# Mutating a nanobody against a bacterial GIY-YIG nuclease family protein

The target was a bacterial protein of the GIY-YIG nuclease family, or possibly a single domain of one, and the binder was a nanobody.

Target sequence: MRTCYVYILSSQTRTLYVGVTSDLSRRMAEHRAKIGSRFAAKYNVTRLVHVESFDSISEAIIREKQIKGWRRSKKLALIRMHNPRWRDLADEP

Starting nanobody: QVQLQESGGGTVQPGGSLKLSCSAAPERTSSIRSMGWFRQAPGQEREFVAGINVLVGKTYYADSVKGRFTISRDNAMNAVYLQMNSVKAEDTAVYYCAAKDSPLGLRIPEEYDYWGQGTQVTVSS

This is the structural model for those sequences.
Amino acid sequence: MRTCYVYILSSQTRTLYVGVTSDLSRRMAEHRAKIGSRFAAKYNVTRLVHVESFDSISEAIIREKQIKGWRRSKKLALIRMHNPRWRDLADEP
Amino acid sequence: QVQLQESGGGTVQPGGSLKLSCSAAPERTSSIRSMGWFRQAPGQEREFVAGINVLVGKTYYADSVKGRFTISRDNAMNAVYLQMNSVKAEDTAVYYCAAKDSPLGLRIPEEYDYWGQGTQVTVSS
């Protein structure tokens, strides 16, 4: 069984990108190389600020769509709940 | 509760190699975000050896083992390994596998929630 992830990336100015993937390591490398998302490349959205794990791609896709539909303030509140310092979860502090 | 079980410990000659393994119960491993190896010699504090950020596979090492030890993870088996090469007498210790739900603070033993029982590695002629 392959874990799926819903994740939120942030720029320095807190522009947010919501994504889903079954291979977060590869997807983060693509974002940092500015491949695979014109939005993330345009706004330099590369800091991993939120991650949720799922055993089902169907559940992950539902969650991704739910979060994408939220207003910015609700997305920020979700991130602040568990990552108030806006740490990069993909990198050593 | 995550249960961790180490294996592969034993006696090895200086300059030799040994591979340690750590397995975790599959039902509870989807929340694990860090796994690592720590060691403790008699009379000393438990020290960080190597760790891996489970989310992205990035690895970290204590300066004393860089270039000699390699941590790796089997995503399918929820197992983590420590390949110990070019071992030295100072590597003699009980080695512990540890895991936690956060990818941050990976070098800090007090931040780990789950610990194995330990496996002895002895480097001797």

The site on the target combined strand residues Y5, V51, S53 and F54, helix residues including L24 and S25, loop residues T3 and D55, and the C-terminal tail from R87 to P93. Numbering runs sequentially along each chain, without an antibody scheme.

Each step was compared with the parent, the best design up to that point. Every structure and outcome here was computed, and none was measured at the bench.

## Step 1: L to G at position 55

Changing L to G at position 55, in CDR2, sharply decreased predicted affinity. The leucine had rested against target Y5, L24 and V51, a hydrophobic patch where strands meet a helix. With glycine, the nanobody could no longer be placed with confidence. Removing the side chain probably left that patch uncovered and loosened the loop.

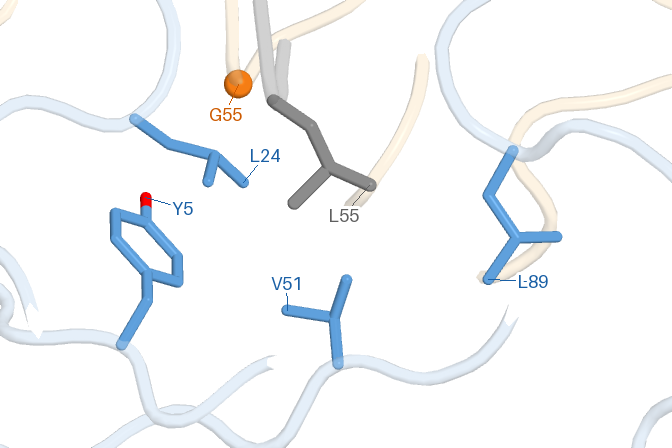
L to G at position 55, laid onto the parent's pose near target Y5, L24, V51 and L89, with the old side chain gray, the new residue orange and target residues blue. Dashes in these pictures mark polar contacts in a single prediction; the discussion ignores those that don't recur across predictions.

## Step 2: S to Y at position 30 and R to L at position 107

Together, S to Y at position 30 in CDR1 and R to L at position 107 in CDR3 were predicted to boost binding greatly, and this design became the parent. Binder S30 had only grazed target S53 and D55, and the tyrosine found no stable contact. Binder R107 had formed a salt bridge with target E92, whereas the leucine just brushed P93.

Contacts along the target's tail also shifted. Binder Y60 moved its hydrogen bond from the backbone of E92 to that of D91 and its packing from E92 to P93, while binder L104 came to lie against E92. This rearrangement may have outweighed the lost salt bridge, but the step could not separate the two mutations.

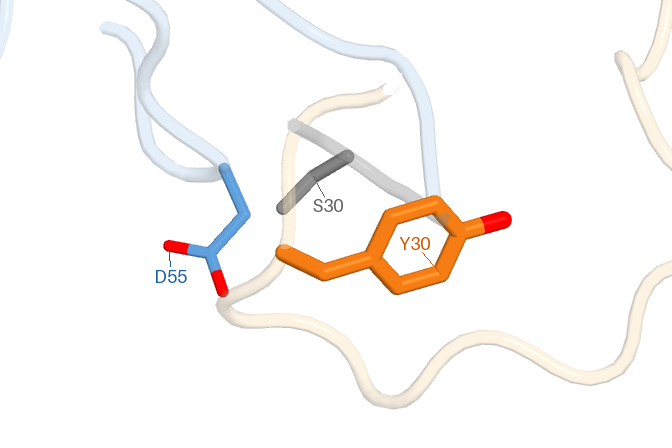
S to Y at position 30, with target D55.

## Step 3: G to V at position 105

Predicted affinity fell steeply with G to V at position 105, in CDR3. The glycine had made only glancing contact with target P93, yet the valine variant had no reliable pose. Glycine allows backbone angles and close approaches that a branched residue does not, and the loop may have needed either.

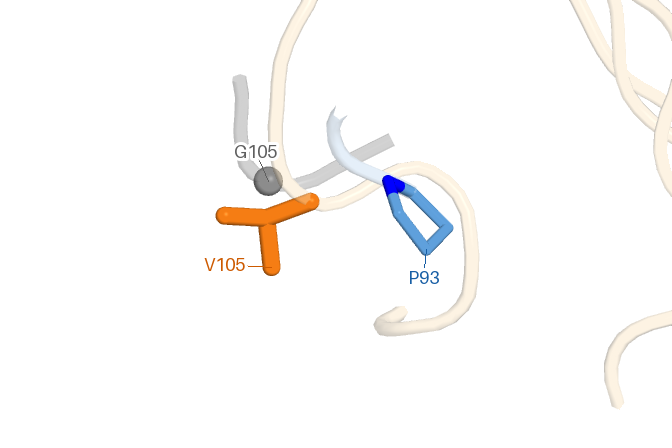
G to V at position 105, with target P93.

## Step 4: N to L at position 53 and L to Y at position 104

The pairing of N to L at position 53 in CDR2 and L to Y at position 104 in CDR3 was predicted to diminish binding severely. Binder N53 had hydrogen-bonded to the backbone of target L89, and binder L104 had nestled against target R87, L89 and E92. No convincing complex emerged afterward. A leucine side chain cannot make that hydrogen bond, and tyrosine may have crowded the tail, so either mutation could have been responsible.

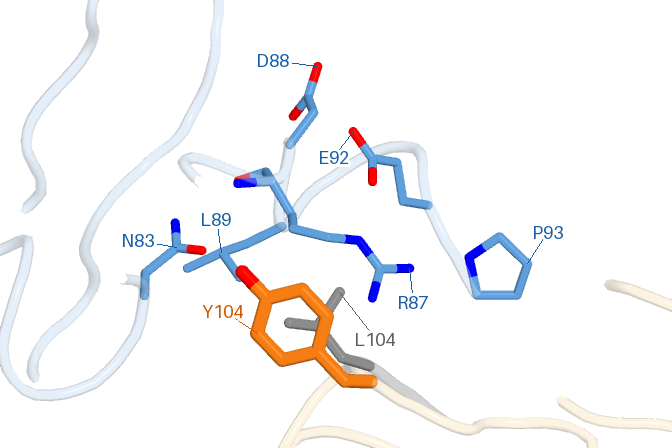
L to Y at position 104, laid onto the parent's pose, with target residues including R87, L89 and E92.

## Step 5: S to R at position 31

With S to R at position 31, in CDR1, predicted affinity was essentially unchanged, and the parent was kept. Neither residue engaged the target consistently, so the added length and positive charge apparently found no partner.

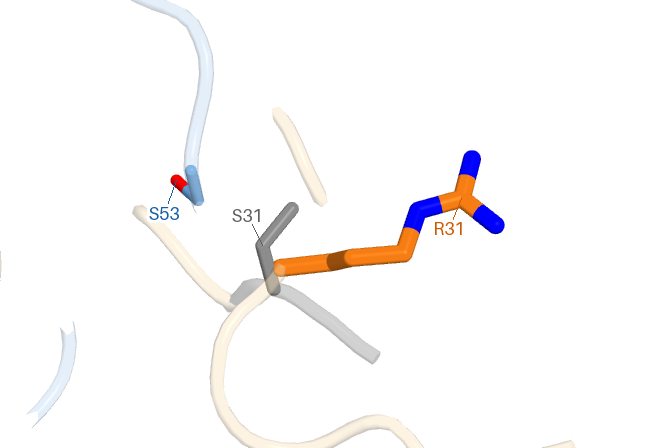
S to R at position 31, with target S53.

## Step 6: L to G at position 106

Mutating L to G at position 106, in CDR3, decreased predicted affinity. The leucine had lain against target P93, and glycine lost that contact, while binder L104 came away from target L89. Binder L107 moved onto P93, and binder N53 and K100 gained hydrogen bonds to the backbones of target E92 and P93, respectively. These additions seemingly did not make up for the lost nonpolar packing.

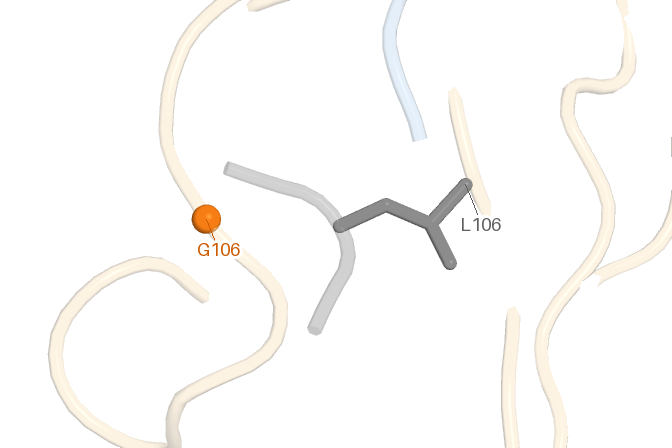
L to G at position 106, with the parent laid onto the new pose and no target residue near enough to draw.

## Step 7: P to I at position 103

A large drop in predicted affinity followed P to I at position 103, in CDR3. The proline had sat against target L89, while the isoleucine variant's position on the target was uncertain. Isoleucine is amply hydrophobic, so the loss more likely reflected proline's compact ring or its restraint on the backbone.

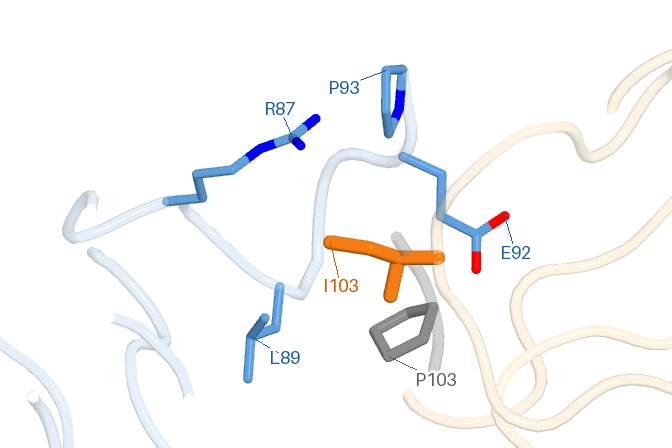
P to I at position 103, with target R87, L89, E92 and P93.

## Step 8: S to A at position 34

The mutation S to A at position 34, in CDR1, increased predicted affinity and was carried forward. Neither residue had a lasting contact with the target, although binder L107 now settled onto target P93. Dropping the hydroxyl may have subtly altered how the nanobody supported its loops, but the contacts did not establish a cause.

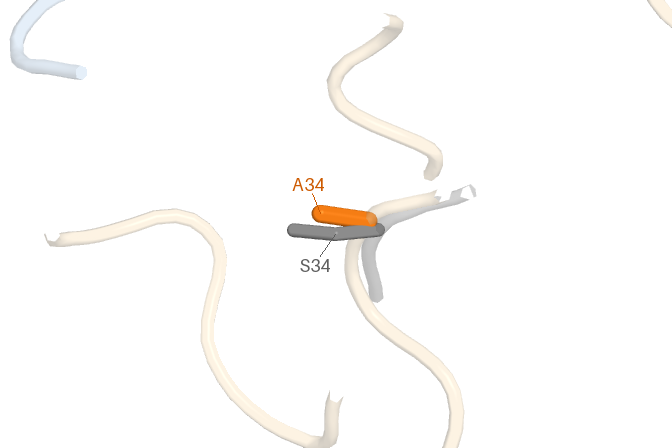
S to A at position 34, with no target residue near enough to draw.

## Step 9: Y to M at position 30 and L to F at position 55

Combining Y to M at position 30 with L to F at position 55 was predicted to diminish binding greatly. In the current parent, binder Y30 lay against target T3 and D55 and hydrogen-bonded to D55. Methionine gave up that bond and touched T3, S53 and F54. Binder F55 met the same target residues as the leucine had: Y5, L24 and V51. A rigid ring might have fitted that patch less well, though neither mutation was tested alone.

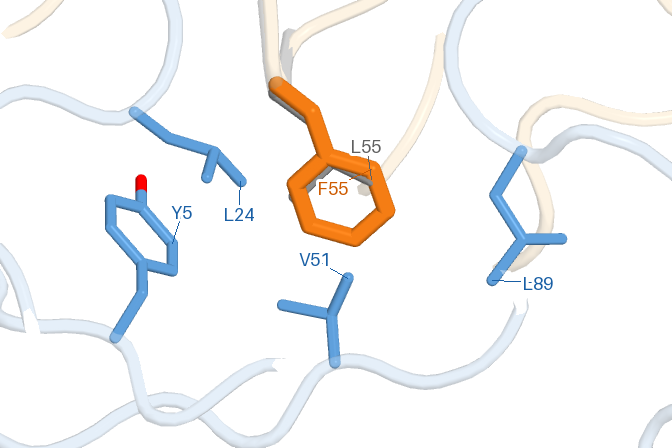
L to F at position 55, with target Y5, L24, V51 and L89.

## Step 10: P to V at position 103

Predicted affinity decreased heavily with P to V at position 103. Valine preserved the contact with target L89, but binder L104 lost its packing on target E92, and binder Y30 lost its hydrogen bond to target D55. Touching L89 was therefore not enough, which supported the idea that proline also shaped CDR3.

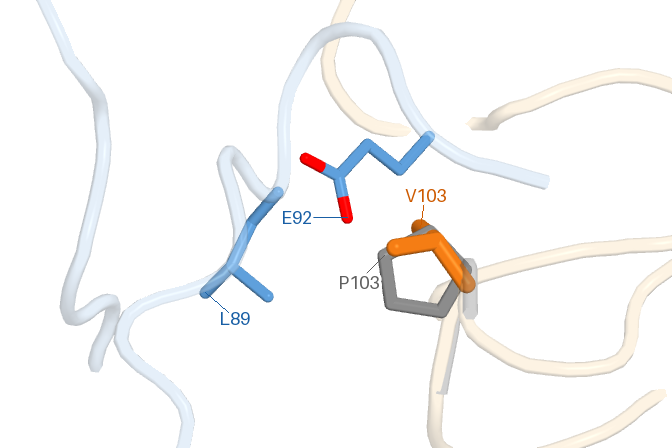
P to V at position 103, with target L89 and E92.

## Step 11: P to E at position 103

Substituting P to E at position 103 was predicted to diminish binding drastically. Where proline had met target L89, glutamate yielded no dependable pose. A carboxylate is a poor neighbor for leucine, but since nonpolar replacements had also fared badly, loss of the ring was the likelier common cause.

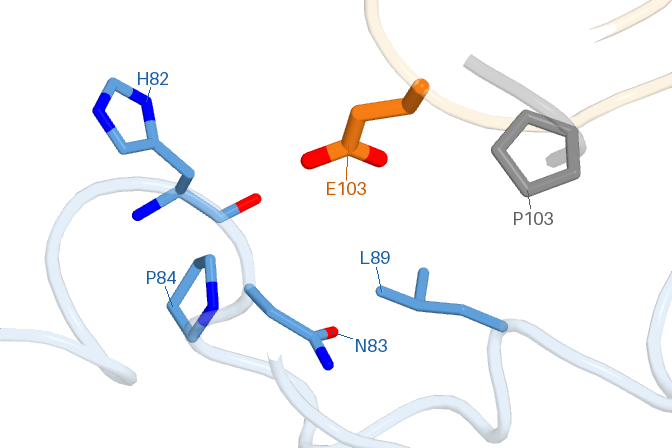
P to E at position 103, laid onto the parent's pose, with target H82, N83, P84 and L89.

## Step 12: L to F at position 107

With L to F at position 107, predicted affinity went down. Both side chains packed against target P93, so the contacts did not explain the difference. Aromatic rings often stack well on proline, but leucine's smaller, more adaptable shape may have suited this spot better.

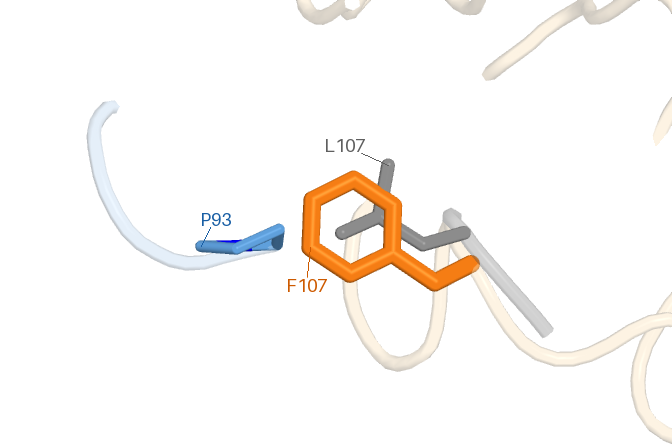
L to F at position 107, with target P93.

## Step 13: Y to S at position 30

Reverting Y to S at position 30 left predicted affinity about level, and the parent retained its tyrosine. The packing on target T3 and D55 and the hydrogen bond to D55 gave way to a hydrogen bond from the binder's backbone to target S53. Tyrosine was thus dispensable in this background, suggesting that the gain in step 2 had come mainly from position 107.

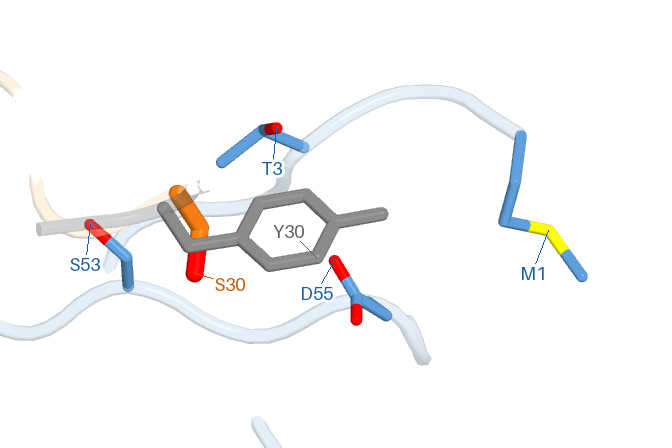
Y to S at position 30, with target M1, T3, S53 and D55.

## Step 14: Y to R at position 30 and L to G at position 107

Introducing Y to R at position 30 alongside L to G at position 107 caused a large decrease in predicted affinity. Arginine kept the packing on target T3 and D55 and formed a salt bridge with D55. Glycine lost the leucine's contact with target P93, and binder N53 lost a hydrogen bond to the backbone of target A90. A weaker hold on the tail was a plausible explanation, although a cost from the arginine could not be excluded.

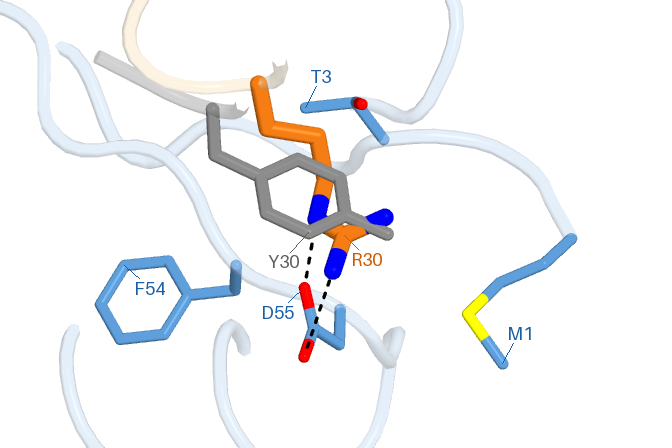
Y to R at position 30, with target M1, T3, F54 and D55.

## Step 15: Y to N at position 60

The change of Y to N at position 60, in CDR2, was predicted to diminish binding substantially. Asparagine still touched target P93 but lost tyrosine's hydrogen bond to the backbone of D91, probably for lack of reach. Binder N53, L104 and L107 also let go of target A90, E92 and P93, respectively.

Binder Y30 gained packing on target S53. Binder K58 gained a hydrogen bond to the A90 backbone but came close to target R32, a like charge. The spread of changes suggested that Y60 had helped position the whole tail.

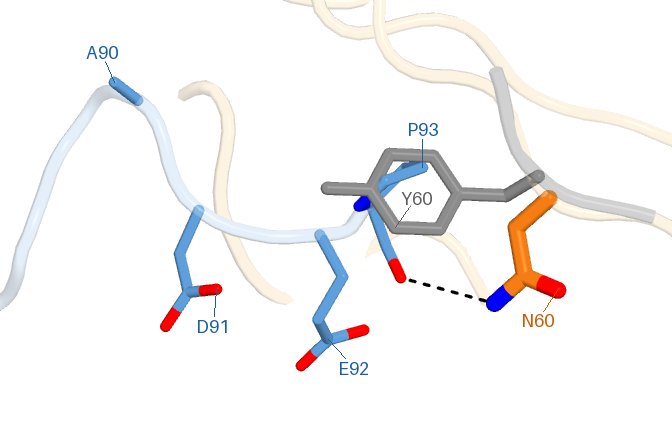
Y to N at position 60, with target A90, D91, E92 and P93.

## Step 16: R to H at position 33

Predicted affinity rose with R to H at position 33, in CDR1, and this variant became the parent. Histidine kept arginine's hydrogen bond to target S53 and added packing against V51. Binder Y30 lost its hydrogen bond to target D55 but gained contact with S53 and F54. A compact ring, both polar and able to cover a valine, may have let CDR1 sit more snugly along this strand.

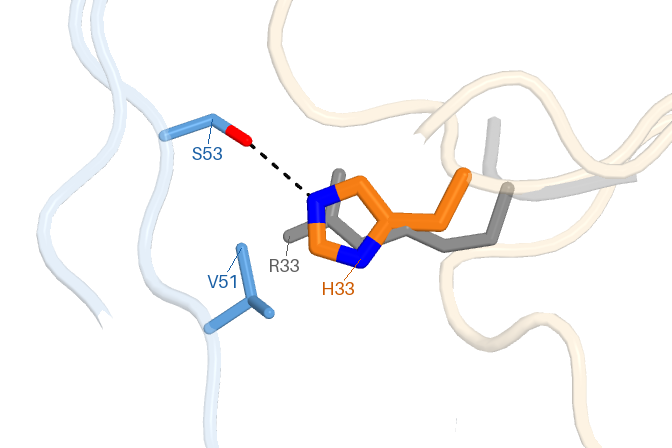
R to H at position 33, with target V51 and S53.

## Step 17: L to H at position 104

Changing L to H at position 104 decreased predicted affinity by a wide margin. Leucine had spanned target R87, L89 and E92, whereas histidine reached only R87. The flat, polar ring was probably a poor match for L89 and the nonpolar stems of the two charged residues.

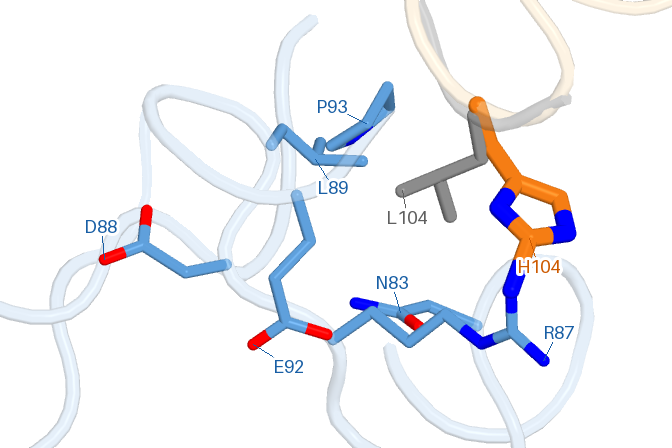
L to H at position 104, with target residues including R87, L89 and E92.

## Step 18: Y to F at position 30 and L to T at position 107

Made together, Y to F at position 30 and L to T at position 107 were predicted to diminish binding. Phenylalanine reproduced tyrosine's packing on target T3, S53, F54 and D55, along with the hydrogen bond from the binder's backbone to S53. Threonine, shorter and more polar than leucine, only skimmed target P93. That pointed toward position 107, without isolating it.

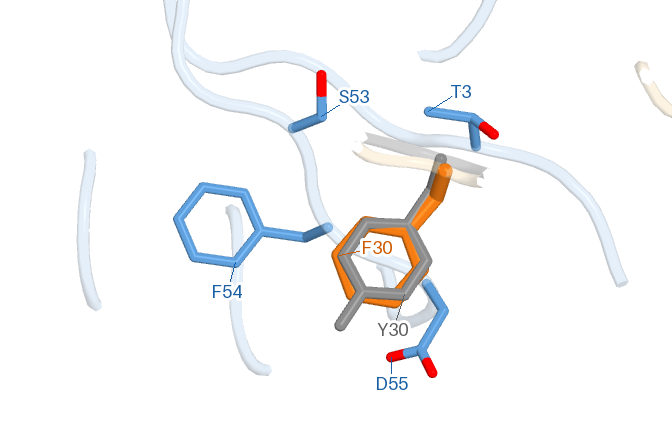
Y to F at position 30, with target T3, S53, F54 and D55.

## Step 19: L to P at position 55

Predicted affinity declined with L to P at position 55. Proline stayed on target Y5 and V51 but no longer reached L24. Binder V56 shifted its packing from target S25 to L24, and binder K58 formed a salt bridge with target D91. Partial coverage of the hydrophobic patch may explain why proline cost less than glycine had in an earlier parent, yet still fell short of leucine.

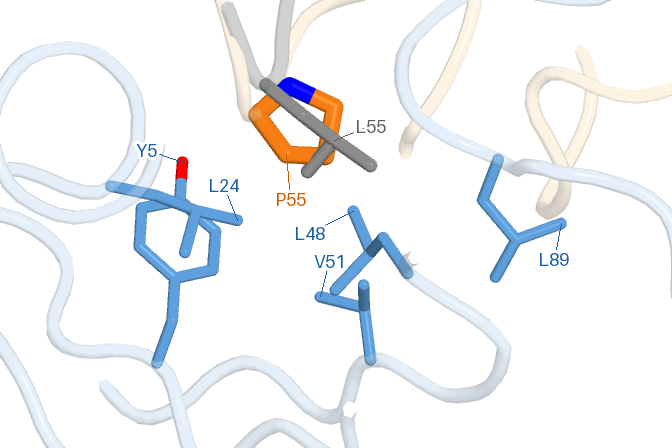
L to P at position 55, with target Y5, L24, L48, V51 and L89.

## The resulting design

The best design came from step 16 and carried S to Y at position 30, R to H at position 33, S to A at position 34 and R to L at position 107. Its interface was modelled with confidence, and its predicted affinity was far above that of the starting nanobody.

Final sequence: QVQLQESGGGTVQPGGSLKLSCSAAPERTYSIHAMGWFRQAPGQEREFVAGINVLVGKTYYADSVKGRFTISRDNAMNAVYLQMNSVKAEDTAVYYCAAKDSPLGLLIPEEYDYWGQGTQVTVSS

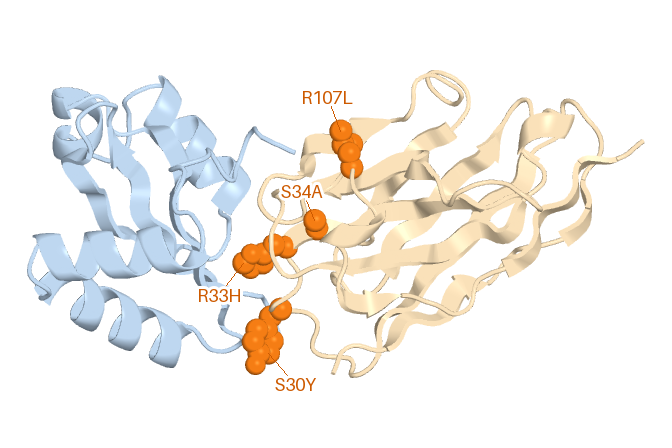
The final complex, with the target pale blue, the binder pale orange and the side chains that differ from the start as orange spheres.

## What this target wants from a binder

The predictions favored a binder that covered the hydrophobic patch while holding the C-terminal tail. Leucine at binder position 55 suited target Y5, L24 and V51, with binder V56 alongside on target S25 and A90. Histidine at position 33 offered both packing on target V51 and a hydrogen bond to S53.

Along the tail, the favored design paired hydrogen bonds to the target's backbone with nonpolar packing. Binder N53 bonded to L89 and A90, and binder Y60 reached D91. In CDR3, the preferences were proline at 103 against target L89, leucine at 104 across R87, L89 and E92, glycine at 105, and leucines at 106 and 107 against P93. Away from the contacts, alanine was preferred to serine at 34, while position 30 accepted serine or tyrosine and position 31 serine or arginine.

The predictions argued against replacing binder P103, enlarging G105, shortening L55, Y60 or L106, and putting histidine at 104 or phenylalanine at 107. Nor did they reliably reward charge pairing: designs that gained salt bridges to target D55 or D91 fared worse overall, and a large predicted gain came in the step that gave up the bridge to E92.